The starting design was an 81-residue minibinder of two helices joined by a loop, directed against prefoldin subunit 2 from Basidiomycota. All structures were predicted, and each reported effect rests on a computed assessment of the interface, not on a measurement.

Target sequence: MQTVASKIGELEAEADEHNLVLTTLQEALQEEPDRKCFRLIGGVLVERTVKDVVPALQTNRDGIRAAVQSLAEQYQNKEKEFETFKSEYQIRVVGRM

Starting design: GSSKDKKKEKEREERIEEFVERAEELNEDFQQALKKFQKKVKKADDDDDDLEELVEELSKIERNFKKGIRQALREYLKGRQ

Predicted complex (target, then binder):
């Protein structure tokens, strides 16, 4: 059985690997940063550029990093709540004695 | 340019267009999944079992996106070599 902390650690490592994919993509596309691409969307020809793809992927990287940090904070808050509960229980027991 | 050079340039343009199309689909799917995930996180902040499920869900979203982008990039690079 794998702990939540361990799973978050693996997720952080997987998110960091995202940077390698982005770096490889940026290097592969440097020759064509302003090349225009056209897509049919709903019967309408829409202009796209290769350079627009990289910022979108960077936004995705930042989004997943934020999500990972949010889960790590929730884990830490649950630990602090448990530690606070232990302290309050201990103080109540001592205060009665 | 020669007609050979024009043909190579057209094939490169087709590979780039295919990559851009696949990448945009993956970005849209990823952003949609991430938005739904973030709503789940806000609803489930009190339950320990929910946290483990949330971690696994985010891991799947991230792995699916990475797999898709790696596949698209591999197909793009295959045509260069």
């Amino acid at each position: 059985m794998q702990t939540v902390a361990s799973k978050i650690g693996e997720l952080e490592a997987e998110a960091d690997e995202h940077n390698l994919v982005l770096t490889t993509l940026q290097e592969a596309l440097q020759e064509e940063p302003d090349r225009k691409c056209f897509r049919l969307i709903g019967g309408v020809l829409v202009e796209r550029t290769v350079k627009d793809v990289v910022p979108a992927l960077q936004t995705n990287r930042d989004g997943i990093r934020a999500a990972v940090q949010s889960l790590a904070e929730q884990y830490q808050n649950k630990e602090k709540e448990f530690e606070t509960f232990k302290s309050e229980y201990q103080i109540r027991v001592v205060g009665r004695m | 340019g020669s007609s050979k050079d024009k043909k190579k340039e057209k094939e490169r343009e087709e590979r780039i267009e295919e990559f851009v199309e696949r990448a945009e689909e993956l970005n849209e799917d990823f952003q949609q999944a991430l938005k739904k995930f973030q709503k789940k996180v806000k609803k489930a902040d009190d339950d320990d079992d929910d946290l483990e499920e949330l971690v696994e869900e985010l891991s799947k979203i991230e792995r699916n996106f990475k797999k898709g982008i790696r596949q698209a990039l591999r197909e793009y690079l295959k045509g260069r070599q």

The binder's first helix ran from the target's R35, R39 and R48 past N60 to L71. Its second helix laid L51, V55, L58, F65, I69 and L73 along a largely nonpolar helical face of the target, bordered by acidic E14 and E17. Each design was made from the baseline, the best design up to that point. Edited positions always belong to the binder.

## Design 1

Following E to R at position 24 and L to F at position 58, the predicted complex was less stable than the baseline. No reliable pose emerged. E24 had formed salt bridges with target R39 and R48, while L58 had nestled among target L11, I64, A67, V68 and L71. Charge repulsion and crowding by the larger ring were both plausible causes.

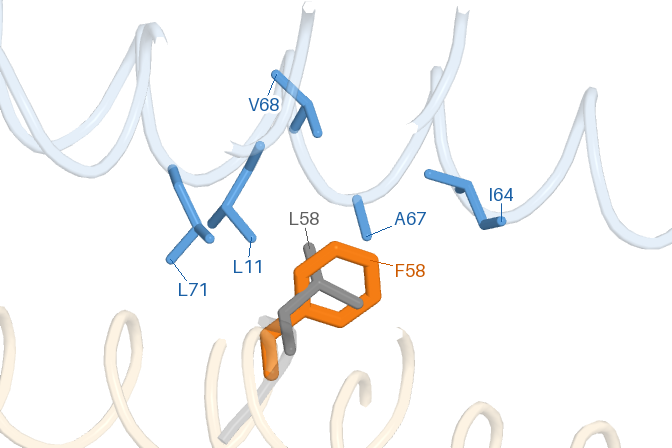
L to F at position 58 near target L11, I64, A67, V68 and L71, with the old side chain gray, the new one orange and target residues blue. In every panel, a dashed line is a polar contact in that particular model; some don't hold up in repeat predictions, and the text doesn't count them.

## Design 2

The predicted outcome of F to W at position 19, D to E at position 47 and L to I at position 58 was a loss of engagement. The binder could not be placed with confidence. F19 had rested on target L25, and D47 had only grazed target K78. A bulkier ring at 19, or branching close to the backbone at 58, may have spoiled the nonpolar fit.

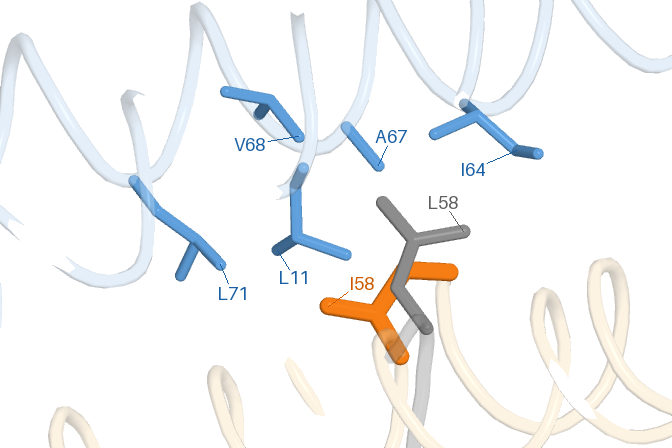
L to I at position 58, with target L11, I64, A67, V68 and L71.

## Design 3

The mutant with L to K at position 51 and K to V at position 66 looked like a step backward in the prediction. Its pose was uncertain. L51 had lain against target V4, Q74, Y75 and K78, where lysine would bring a charge into a packed site beside another lysine. Valine could not reproduce the salt bridge from K66 to target E17 or its hydrogen bond to the target E14 backbone, though the cost of this was not isolated.

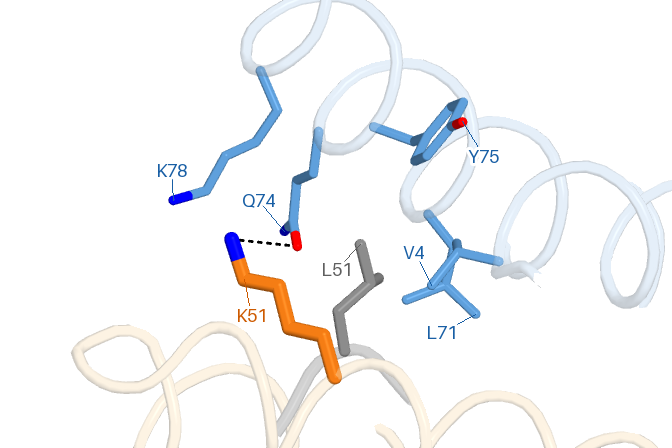
L to K at position 51, with target V4, L71, Q74, Y75 and K78.

## Design 4

The variant with F to R at position 30, L to F at position 58 and K to R at position 66 was predicted to bind less tightly than the baseline. No dependable pose was found. Arginine preserved the charge at 66 but replaced a ring at 30 that had covered target N60 and I64. Every design replacing L58 had lost ground, which suggested a preference for leucine, although other edits were always present.

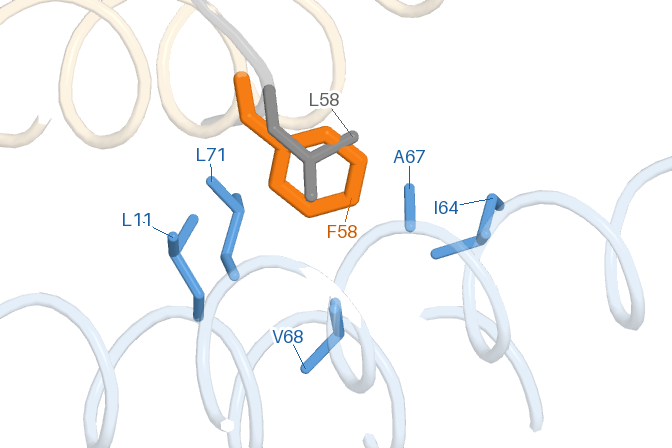
L to F at position 58 among target L11, I64, A67, V68 and L71.

## Design 5

Compared with the baseline, the binder carrying E to Q at position 21 and R to K at position 63 showed essentially no change in predicted affinity. E21 had touched target R39, and R63 had formed a salt bridge with target E14. Neither replacement held a lasting contact, so both interactions appeared dispensable.

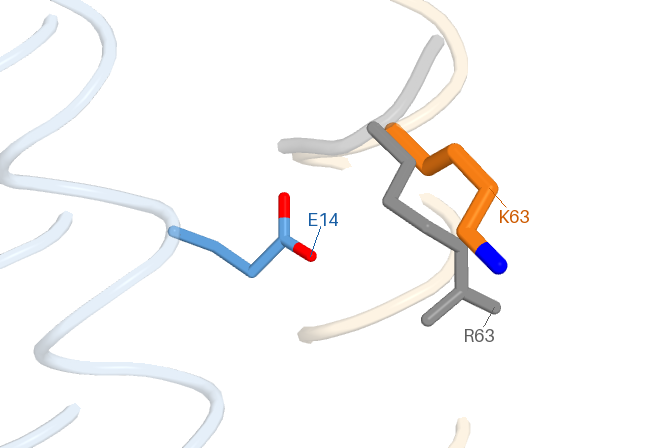
R to K at position 63, with target E14.

## Design 6

E to R at position 24, N to Y at position 27 and L to M at position 77 probably left the binder binding less tightly, as modelled. The pose was unresolved. Arginine again replaced the acidic partner of target R39 and R48, and a large ring replaced the small amide that had hydrogen-bonded to target N60. L77 had only brushed target A28, making it a less likely cause.

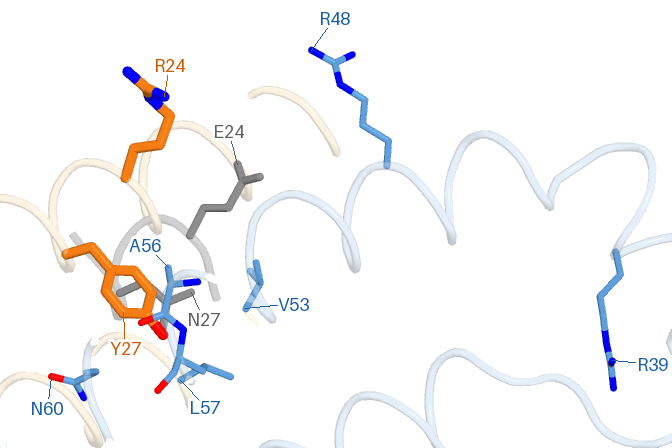
N to Y at position 27 and E to R at position 24, with target R39, R48, V53, A56, L57 and N60.

## Design 7

Following E to D at position 9, E to Q at position 24 and Y to I at position 76, the predicted complex was about as stable as the baseline. D9 lost the salt bridge to target R35, Q24 lost those to target R39 and R48, and I76 gave up packing on target L29. New contacts from binder A23 to target V53 and from binder F37 to target A67 may have compensated. A neutral residue at 24 seemed easier to accommodate than a positive one.

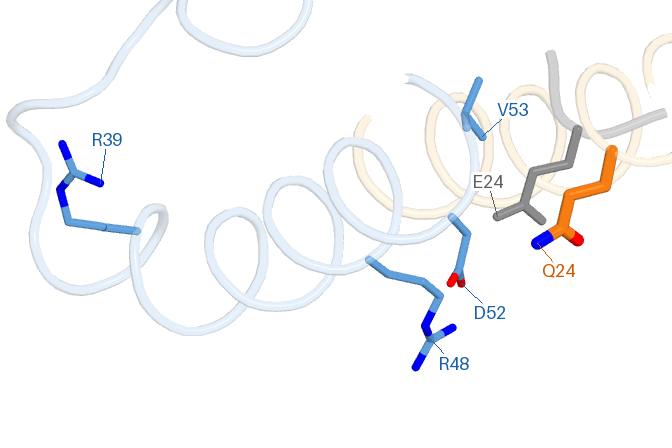
E to Q at position 24, with target R39, R48, D52 and V53.

## Design 8

The predicted outcome of A to L at position 23 and E to I at position 62 was no clear change in engagement. Where alanine had scarcely reached target V53, leucine packed against target L25, V53 and L57. I62 kept contact with target I64 and removed a negative charge near target E14. These apparently favorable changes brought no net gain, perhaps because binder L58 lost contact with target I64.

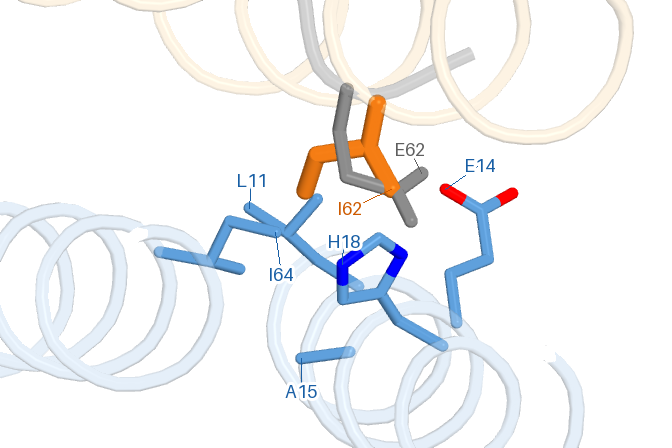
E to I at position 62, with target L11, E14, A15, H18 and I64.

## Design 9

The mutant with E to I at position 24 and L to R at position 73 looked roughly even with the baseline in the prediction. I24 traded the salt bridges for packing on target R48 and V53. R73 left target L25, lay against target L20 and T24, and hydrogen-bonded to the threonine. The new contacts may have balanced those lost.

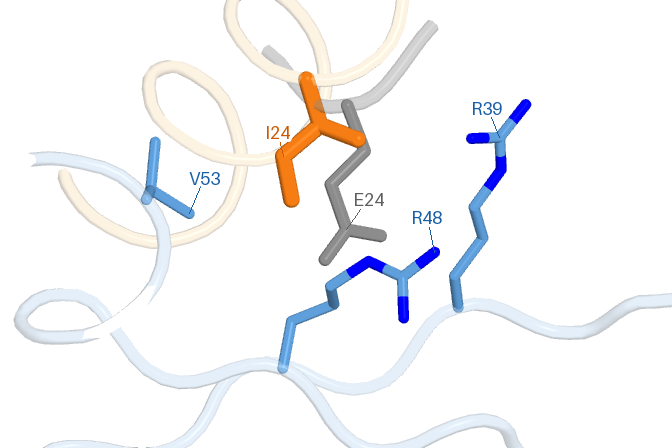
E to I at position 24, with target R39, R48 and V53.

## Design 10

The variant with I to S at position 16 and K to L at position 66 was predicted to bind far more tightly and became the baseline. Serine gave up the packing of I16 on target V50, which binder F19 now reached. L66 exchanged the polar bonds of lysine for packing along target E14, E17 and H18, and binder E62 gained a hydrogen bond to the target A15 backbone.

Leucine can cover the carbon portions of such polar side chains, and a smaller residue at 16 may have let the first helix resettle. Neither edit was tested alone, so the gain belonged to the pair.

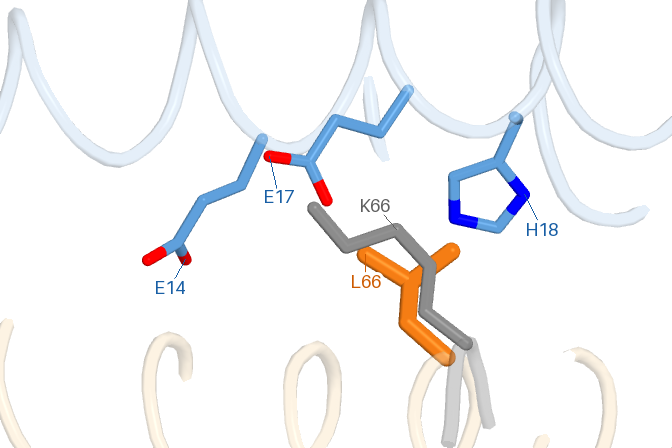
K to L at position 66, with target E14, E17 and H18.

## Design 11

Compared with the baseline, the binder carrying E to R at position 13 and E to D at position 24 showed a gain in predicted affinity. Both edits were carried forward. Position 13 remained only loosely in touch with target R35, K36 and C37. D24 kept the salt bridges to target R39 and R48, and binder V20 regained contact with target V53. The shorter acid may have allowed a closer fit, but the contacts changed too little to explain the gain.

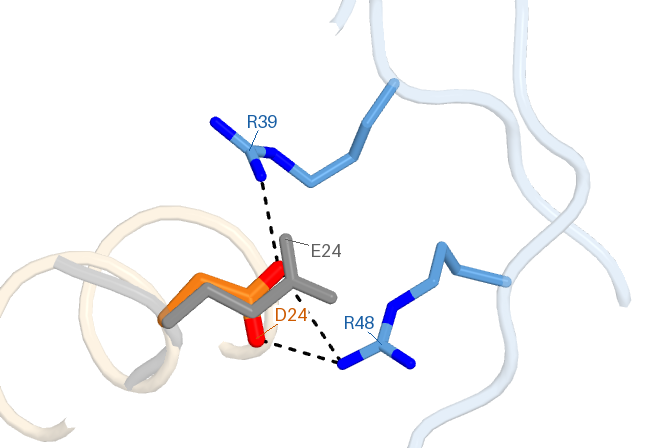
E to D at position 24, with target R39 and R48.

## Design 12

L to F at position 34 and F to Y at position 65 probably left predicted binding about as tight as before. F34 extended from target G63 to A67, while Y65 stayed on target H18 and L57 and added a hydrogen bond to target N60. Possibly offsetting this, binder F37 lost contact with target L71, and binder E52 lost its salt bridge to target K7.

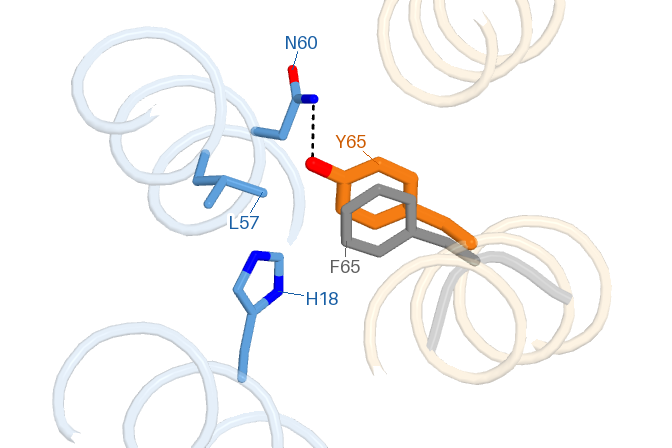
F to Y at position 65, with target H18, L57 and N60.

## Design 13

Following R to S at position 12, Q to A at position 31 and A to I at position 44, the predicted complex was more stable. This design became the baseline. R12 had paired with target E32 but sat near the like charge of target R35, to which serine now hydrogen-bonded. In the loop, I44 reached target Q74, where alanine had held no contact.

A31 gave up a hydrogen bond to target N60, but the backbone of binder N27 gained one, and binder F30 reached target H18. Reduced repulsion, added packing and more room around target N60 could each have contributed.

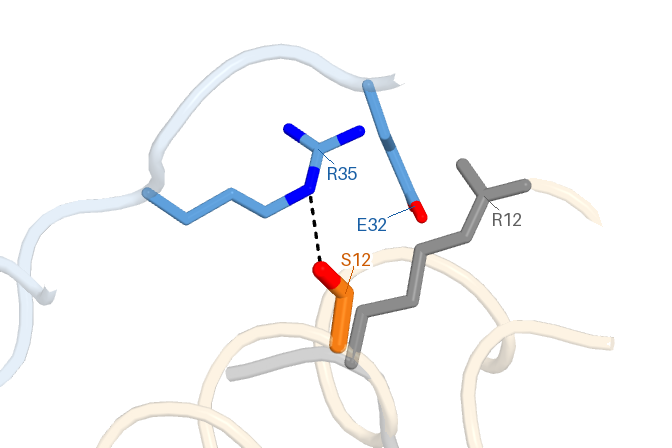
R to S at position 12, with target E32 and R35.

## Design 14

The predicted outcome of A to H at position 31 and E to I at position 62 was a loss of engagement. H31 only skimmed target T59 and N60, and the recently gained contacts of binder N27 and F30 disappeared. I62 still packed on target E14 and I64 but could not hydrogen-bond to target H18 or the A15 backbone. Those bonds were absent from the baseline for design 8, which could explain why isoleucine had been tolerated there.

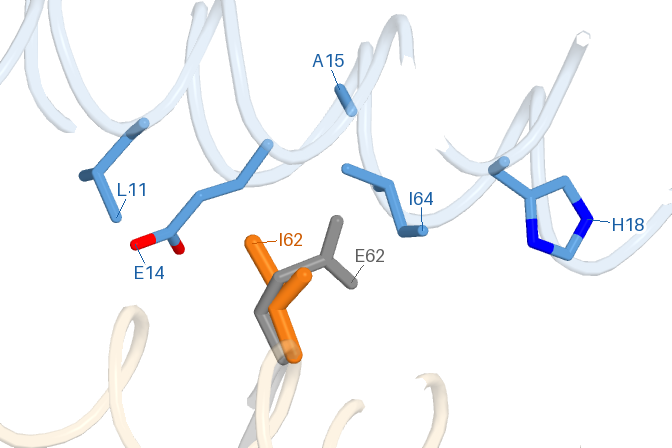
E to I at position 62 beside target L11, E14, A15, H18 and I64.

## Design 15

The mutant with L to I at position 34, L to Y at position 66 and L to M at position 73 looked like a step backward in the prediction. I34 loosened the packing on target G63 and I64. Y66 shifted from target E17 to H18, and the salt bridge from binder R70 to target E17 disappeared. M73 kept target L25 but lost V21 and T24. Side-chain shape appeared to matter beyond hydrophobicity, although no single edit could be blamed.

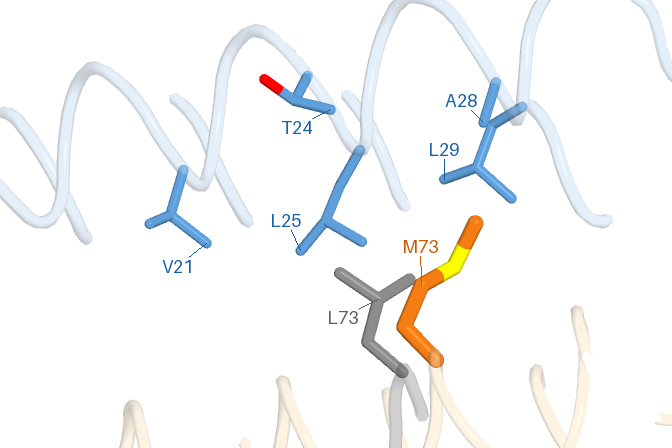
L to M at position 73, with target V21, T24, L25, A28 and L29.

## Design 16

The variant with D to K at position 46 and R to K at position 63 was predicted to bind about as tightly as the baseline. Position 46 bonded to target K78 through its backbone, so the bond survived the charge reversal. Removing the like charge near target E81 brought no evident benefit. K63 touched target E14 without a salt bridge, which again seemed expendable.

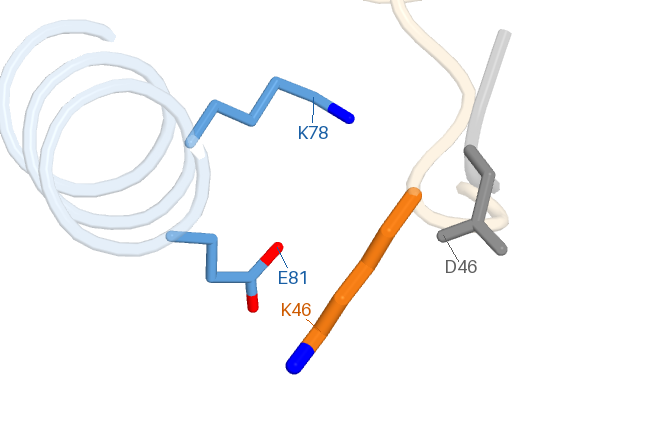
D to K at position 46, with target K78 and E81.

## Design 17

Compared with the baseline, the binder carrying A to E at position 31 and V to L at position 41 showed a loss of predicted affinity. L41 rested on target S70 as valine had, and E31 held no target contact. As with histidine at 31, the N27 backbone bond to target N60 and the F30 contact with target H18 vanished. Together with their absence when glutamine was present, this suggested that a small residue at 31 let the helix sit closer.

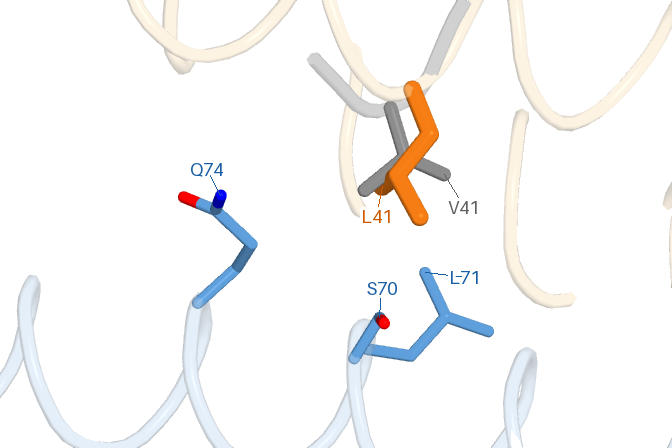
V to L at position 41, with target S70, L71 and Q74.

## Design 18

N to T at position 27, L to F at position 34 and R to L at position 80 probably left the binder binding less tightly, as modelled. T27 stayed on target A56 but lost its hydrogen bonds to target N60. L80 still touched target E32, but without arginine's salt bridge or its bonds to the target A28 and E32 backbone. F34 moved from target I64 to A67. Since F34 had been tolerated in design 12, the lost polar bonds were the likelier cause.

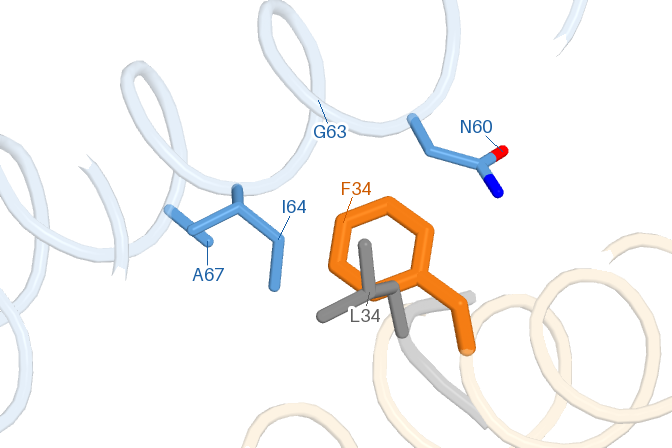
L to F at position 34, with target N60, G63, I64 and A67.

## Design 19

Following K to G at position 35 and D to E at position 48, the predicted complex was about equally stable. Position 35 held no target contact before or after, and either acid at 48 only grazed target K78. Both sites appeared peripheral, and small gains and losses elsewhere may have cancelled out.

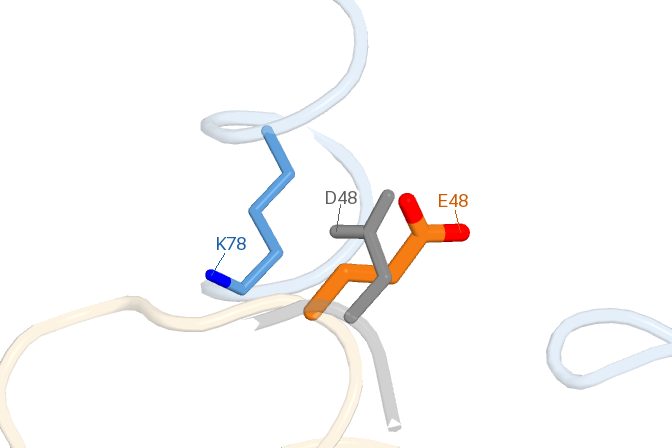
D to E at position 48, with target K78.

## What the predictions favored

Design 13 was the best overall, with a confidently modelled interface and predicted binding far better than that of the start. It carried S12, R13, S16, D24, A31, I44 and L66.

Final design: GSSKDKKKEKESRERSEEFVERADELNEDFAQALKKFQKKVKKIDDDDDDLEELVEELSKIERNFLKGIRQALREYLKGRQ

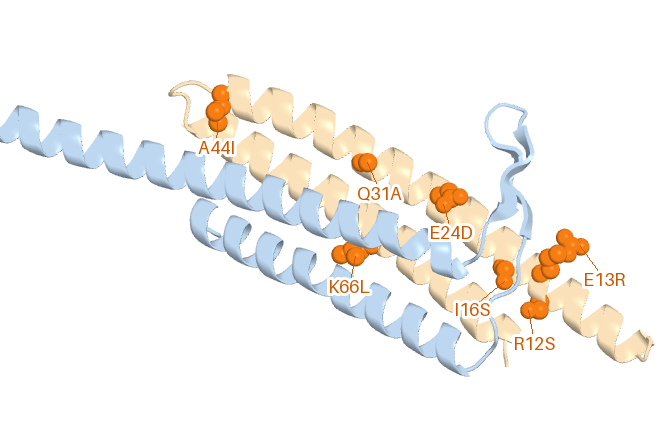
The whole final complex, with the target pale blue, the binder pale orange and side chains that differ from the start as orange spheres.

The predictions favored a nonpolar strip along the target's helices, carried by binder F19, V20, F30, L34, F37, L51, V55, L58, F65, I69 and L73. Leucine was the best-supported choice at 58, facing the patch around target L11 and I64, and at 66, beside target E17. The largest gain paired L66 with a small serine at 16.

Around this strip, they favored an acid at 24 facing target R39 and R48, although neutral residues were tolerated. They also favored asparagine at 27 and alanine at 31 near target N60, glutamate at 62 bonded to target A15 and H18, and arginine at 80 beside target E32. Serine at 12 and isoleucine at 44 accompanied a further gain, while positions 21, 35, 46, 48 and 63 accepted the changes tried.

The predictions disfavored designs with a positive charge at 24, 30 or 51, larger residues in place of A31, or replacements for N27 or L58. Because edits always came in groups, these preferences remained inferences about individual positions.